Researcher: What is the starting design, and how does it sit on its target? The target is Darcynin, from Alphaproteobacteria: MTWTIFVTLRATPQWLQQTPQDRETIAAACLAEVMVDDRVTMRFFDAEAFSGVCSDVAVFETTDMVAYYFTMERLRNTALISAPYFEIVAIIPALENGFRLFRRAEQERAA

The starting minibinder has 86 residues: GFGDMTIEELRRALEEIARDDEPARRFFEFLLELLERRAGGGEPVRLKVRSPAELERVLRSAYRFARFMSPQSRERFADFIERLAR

Co-folded model of the target and the binder:
């Protein structure tokens, strides 16, 4: 069962003071240390132009929520969070097609 | 392999990978600083990854995130990682 976790983020003034080149290298170096467990993948999206609530969205996927938890602990220990360069606004775990999975389980129970 | 690498050996290898590719050099400098895990006013300790497998995972992760390197630097980096994994 694959979890999808949407983590919404807000860039801080400290982040916005960095040059675009420094932002790219800082983020890459921090994420290199965070994303070391193959059970957890991440995609990153710019949202600033479209959202009034967050500047970015990090989308994690995993079959192991404990591995996700450890990944988030590593993230909190990097400058991305501790400087702070970003604030976590919301964490939204979700199951793709979760209602379909529920209906299948209910059919098997009723049989 | 990864088990015997000191931070100074890693630094020299990464410098050879980057050569004159300035974005790669700067990225490797940041990465090395994170791997040193300095205590406040204390001197830097040796490479702070807990195991050879952890170092391999960090380097493979770094490869995925360092998209701004030249193609030549990326190839040298991939070759380095594969040699250490053997």
């Amino acid at each position: 069962m694959t979890w999808t976790i949407f983590v919404t983020l807000r860039a801080t003034p400290q982040w916005l003071q960095q040059t675009p080149q420094d932002r790219e290298t800082i983020a890459a170096a921090c994420l290199a240390e965070v994303m070391v467990d193959d059970r957890v993948t991440m995609r990153f999206f710019d949202a600033e132009a479209f959202s009034g609530v967050c500047s970015d969205v990090a989308v994690f996927e995993t079959t192991d929520m404990v591995a996700y938890y450890f990944t988030m602990e590593r993230l909190r220990n990097t400058a991305l969070i501790s400087a702070p360069y970003f604030e976590i606004v919301a964490i939204i775990p979700a199951l793709e097609n979760g209602f379909r999975l529920f209906r299948r389980a209910e059919q098997e129970r009723a049989a | 392999g990864f088990g015997d690498m000191t931070i100074e050996e890693l630094r020299r290898a990464l410098e050879e990978i980057a050569r004159d590719d300035e974005p790669a050099r700067r990225f490797f400098e940041f990465l090395l600083e994170l791997l040193e895990r300095r205590a406040g006013g204390g001197e830097p300790v040796r490479l702070k990854v807990r195991s050879p497998a952890e170092l391999e995972r960090v380097l493979r992760s770094a490869y995925r995130f360092a998209r701004f390197m030249s193609p030549q630097s990326r190839e040298r980096f991939a070759d380095f990682i594969e040699r250490l994994a053997r």

Modeller: All structures and binding effects here are computed, not observed. The binder's second and third helices lie against a target helix and the following loop. Binder Phe27, Phe30, Phe65 and Phe68 cover a largely nonpolar stretch around target Ala28, while binder Arg57, Ser61 and Arg64 hydrogen-bond to the target's backbone.

Researcher: Does L34G make it bind more tightly or more loosely?

Modeller: More tightly, by prediction, so it becomes the running best. In the second helix, Leu34 rests on target Ala29 and Cys30, whereas glycine only grazes target Glu33. Binder Phe65 gains contact with target Ala32, but some contacts with target Val36 go. These changes don't clearly explain the gain.

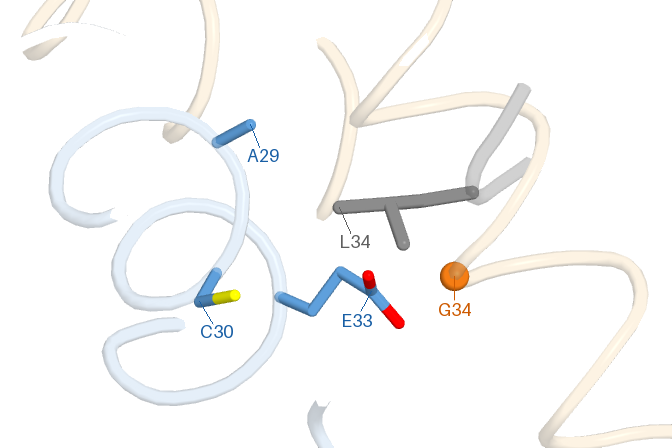
L34G beside target Ala29, Cys30 and Glu33, with the old side chain gray, the new orange and target residues blue. Each close-up shows one of several predicted models, with close polar atoms joined by dashes; some don't hold up in repeat predictions, and the text doesn't count them.

Researcher: Does A62V strengthen the hold?

Modeller: No, predicted binding gets far weaker. Ala62, in the third helix, just brushes target Ala32, and with valine no reliable complex emerges. There may be no room for a branched side chain.

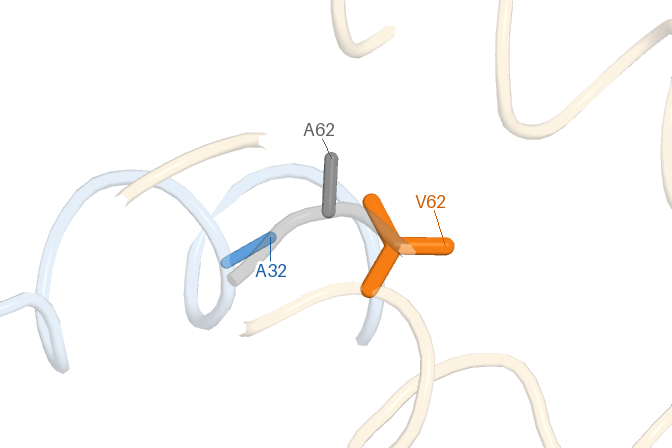
A62V beside target Ala32.

Researcher: Is F30L likely to hurt the interaction?

Modeller: No, it is predicted to help, and it carries forward. Leucine keeps this second-helix position against target Thr25 and Ile26 and adds Ala29, although binder Arg26 loses its salt bridge to target Asp22. Leucine may fit this patch better than a flat ring.

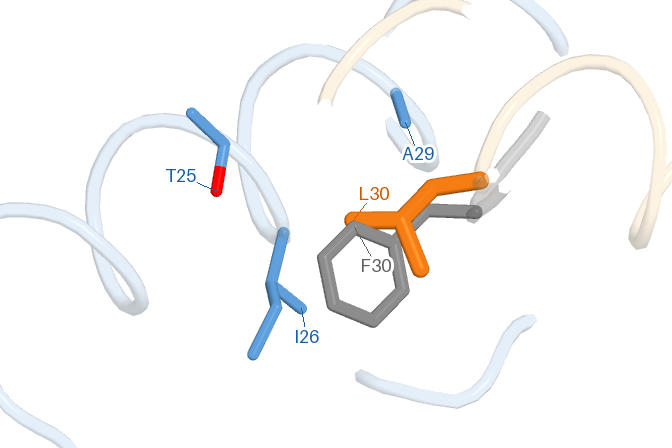
F30L with target Thr25, Ile26 and Ala29.

Researcher: With L30Q, G34I and F68M together, is binding tighter or looser?

Modeller: Far looser, the prediction says, with no dependable placement. The mutations make Leu30 polar, restore bulk at 34 and remove the binder loop's ring from target Glu24, Thr25 and Ala28. Their effects can't be separated.

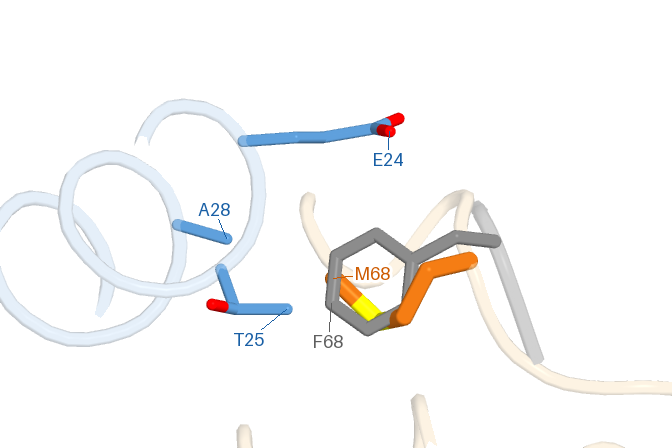
F68M, overlaid on the earlier design's pose, with target Glu24, Thr25 and Ala28.

Researcher: Does F65Q strengthen binding?

Modeller: Yes, modelled binding strengthens, giving a new running best. From the third helix, glutamine still lies against target Ala28, Leu31 and Ala32, but lets go of Met35. Its amide might suit a partly exposed site, though the contacts don't establish that.

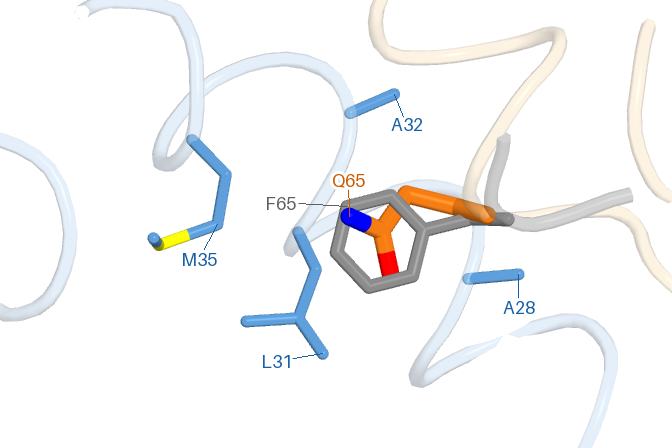
F65Q with target Ala28, Leu31, Ala32 and Met35.

Researcher: Would R67D hurt?

Modeller: No, the interaction is expected to stay about the same, and the mutation isn't kept. Arg67, in a binder loop, has no lasting target contact. Aspartate comes near the similarly charged target Glu24, apparently at little cost.

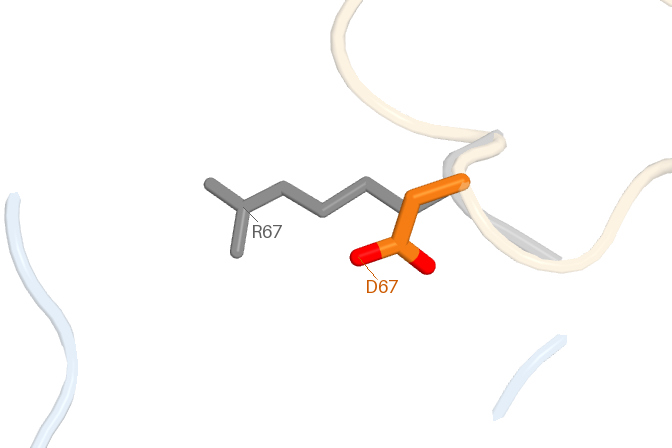
R67D, with no target residue close enough to draw.

Researcher: Does A66L tighten or loosen the hold?

Modeller: It loosens the predicted hold greatly. Ala66, in the binder loop, lightly touches target Ala28. Leucine finds no stable partner, although binder Arg26 now meets target Thr25. The extra bulk may disturb the loop, but the contacts leave the cause unclear.

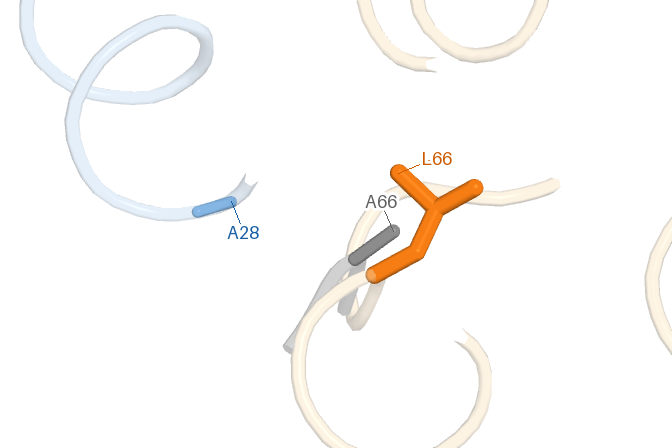
A66L beside target Ala28.

Researcher: Do P23S, S61W and R64I strengthen the interaction?

Modeller: No, computed binding is much weaker, with no convincing docked arrangement. Beforehand, binder Pro23 touches target Gln21, Ser61 hydrogen-bonds to the backbone of target Leu31, Ala32 and Met35, and Arg64 to that of Met35. Tryptophan and isoleucine probably disrupt those bonds, but this round isolates no mutation.

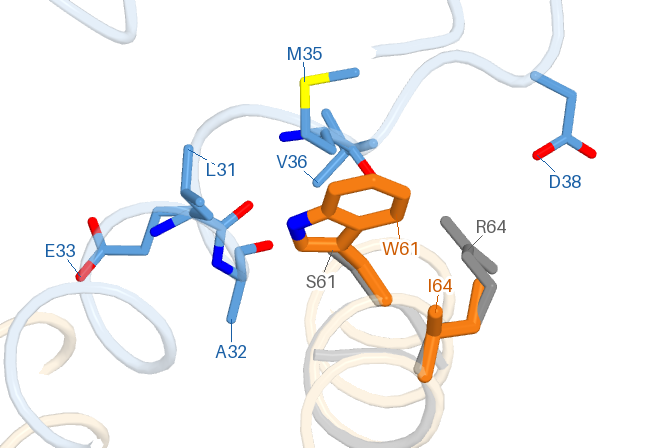
S61W and R64I, overlaid on the earlier design's pose, with target Leu31, Ala32, Met35 and Val36 among the residues drawn.

Researcher: Is Q65L likely to do harm?

Modeller: Yes, it is predicted to hurt, so Gln65 stays. Leucine meets the same target residues, Ala28, Leu31 and Ala32. Since glutamine also outperforms phenylalanine, this position seems to prefer a polar tip.

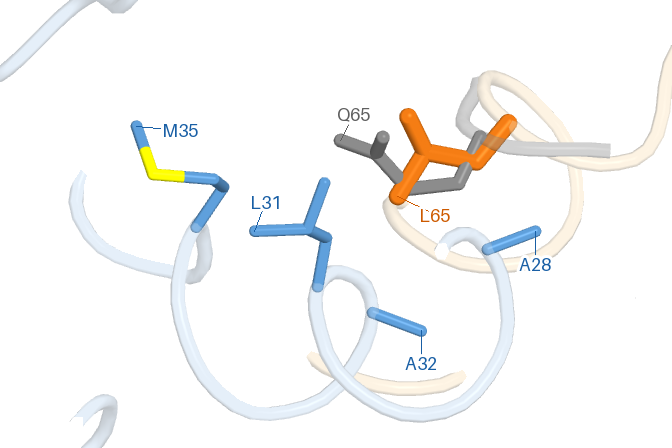
Q65L with target Ala28, Leu31, Ala32 and Met35.

Researcher: Do P23Q, V58T and R67D give tighter or looser binding?

Modeller: Tighter, as modelled, and all three carry forward. In the second helix, Gln23 keeps proline's contact with target Gln21 and adds hydrogen bonds to target Glu24 and Thr25. Binder Arg26 also settles against Thr25. Thr58, like valine, only skims target Ala32 and Val36, and Asp67 has no steady partner. The new bonds are a plausible cause, but P23Q isn't tested alone.

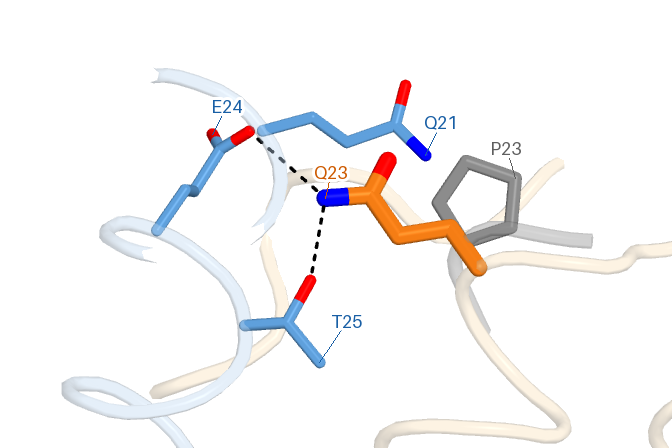
P23Q with target Gln21, Glu24 and Thr25.

Researcher: Does combining R37Y, R57F and A62Q strengthen the hold?

Modeller: No, predicted binding falls sharply, and the binder's placement becomes uncertain. In the running best, Arg37 grazes target Glu33, Arg57 leans on target Val36, and Ala62 is near target Ala32. Crowding at 62 would echo A62V, though either new ring could contribute.

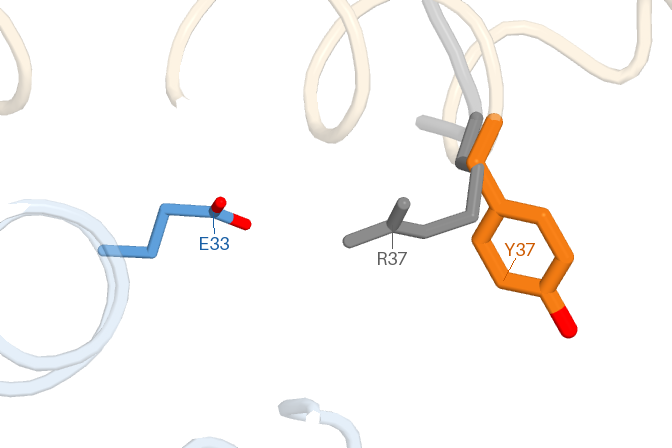
R37Y, overlaid on the earlier design's pose, beside target Glu33.

Researcher: Would L30I, S61Y and F68Y hurt?

Modeller: Yes, they are expected to hurt badly, leaving no trustworthy complex. They alter both side chains at 30 and 68 that rest on target Thr25, and replace the serine bonded to the target backbone. No single mutation can be blamed.

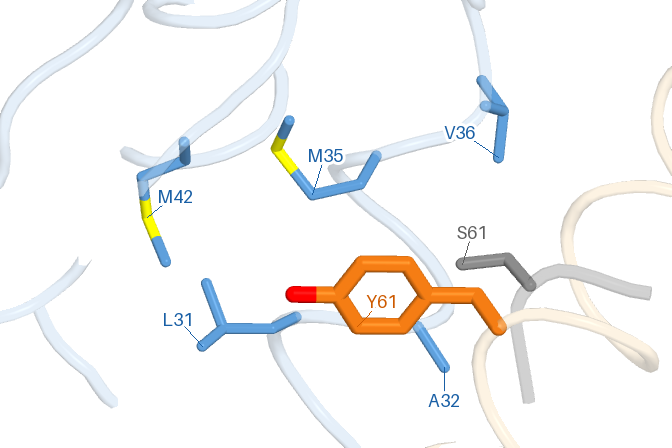
S61Y with target Leu31, Ala32, Met35, Val36 and Met42.

Researcher: Is binding tighter or looser with Q23N, R37H and A62T?

Modeller: Much looser in the prediction, with no settled binding position. The shorter asparagine may miss Gln23's hydrogen bonds, histidine changes a marginal contact with target Glu33, and threonine adds bulk near target Ala32. Any of these could matter.

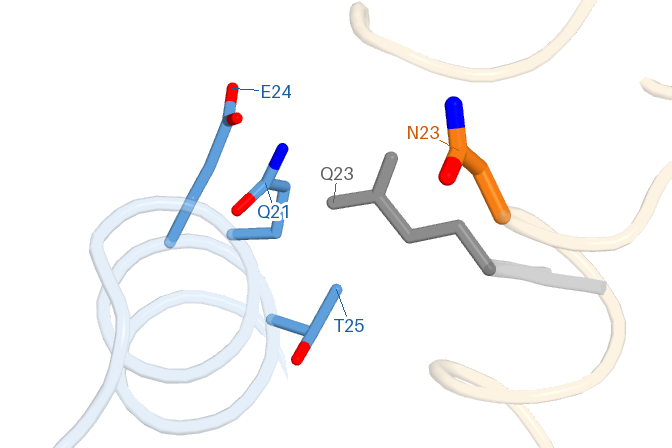
Q23N with target Gln21, Glu24 and Thr25.

Researcher: Does S61D strengthen binding?

Modeller: No, modelled binding becomes far weaker, and no reliable fit is found. Ser61 hydrogen-bonds to the backbone of target Ala32 and Met35, where the helix ends. Its hydroxyl can donate to carbonyl oxygens, which would probably repel a negatively charged aspartate.

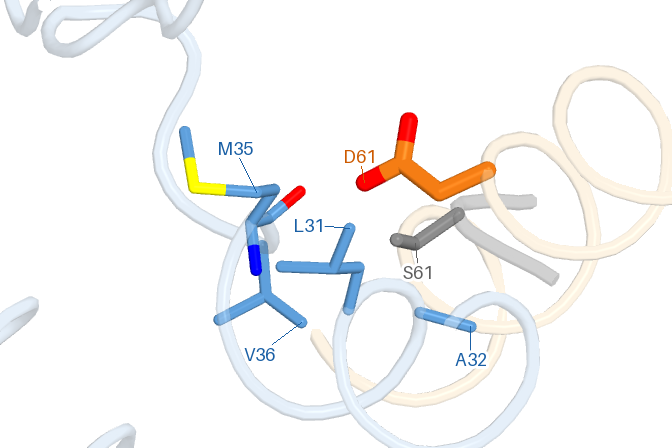
S61D with target Leu31, Ala32, Met35 and Val36.

Researcher: Is L30V likely to hurt?

Modeller: Yes, the computed interaction weakens, so Leu30 stays. Valine keeps target Ala29 but loses Thr25 and Ile26, presumably because it is too short. A new hydrogen bond from binder Gln23 to target Gln21 doesn't make up for that.

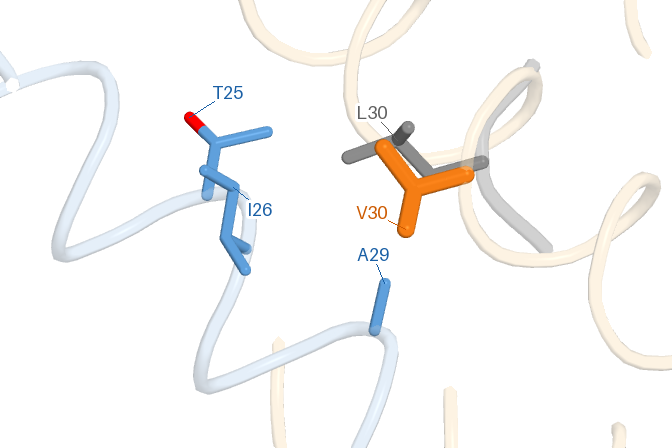
L30V with target Thr25, Ile26 and Ala29.

Researcher: Does S61Y alone bind more tightly or more loosely than the running best?

Modeller: Far more loosely, by prediction. Tyrosine lies against target Leu31, Ala32 and Met35 but lacks serine's backbone bonds. Binder Arg64 also loses its bond to target Met35, Gln65 leaves target Leu31 and Ala32, and Arg38 nears the like-charged target Arg74. Despite added packing by binder Phe27 and Thr58, the ring seems to shift the interface unfavorably.

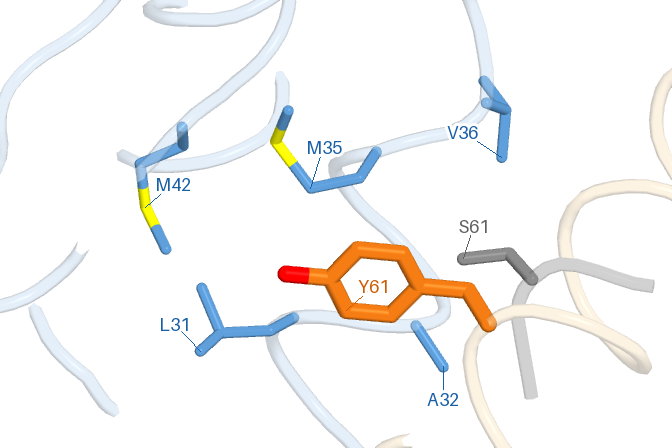
S61Y among target Leu31, Ala32, Met35, Val36 and Met42.

Researcher: Which design is best overall?

Modeller: The one carrying P23Q, F30L, L34G, V58T, F65Q and R67D. It is predicted to bind far better than the start, with a confidently modelled interface: GFGDMTIEELRRALEEIARDDEQARRFFELLLEGLERRAGGGEPVRLKVRSPAELERTLRSAYRQADFMSPQSRERFADFIERLAR

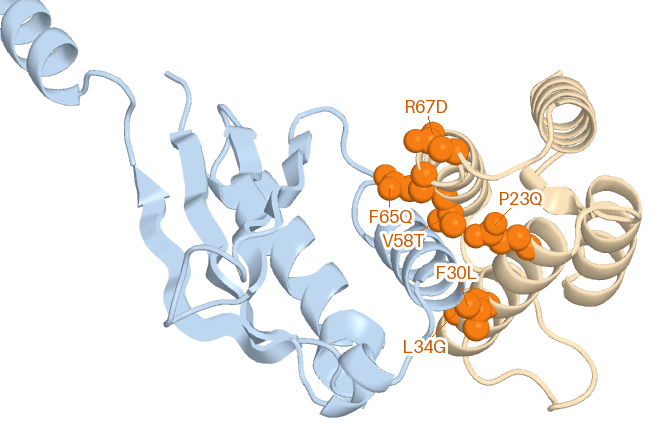
The final complex, with the target pale blue, the binder pale orange and side chains that differ from the start as orange spheres.

Researcher: What does this target want from a binder?

Modeller: The predictions favor nonpolar packing along the target helix, with hydrogen bonds at both ends. Binder Phe27, Leu30 and Phe68 cover the stretch from target Glu24 to Ala29, and leucine beats both phenylalanine and valine at 30. Binder Gln23 bonds to one end, supported by Arg26's packing. At the other, a small donor, Ser61, joins Arg64 in bonding to the target backbone, while binder Arg38 forms a salt bridge with target Glu33 and Arg57 rests on target Val36.

They also favor glycine over leucine at binder position 34, and glutamine over the hydrophobic residues tried at 65. They argue against enlarging Ala62 or Ala66, or putting a ring or a negative charge at 61.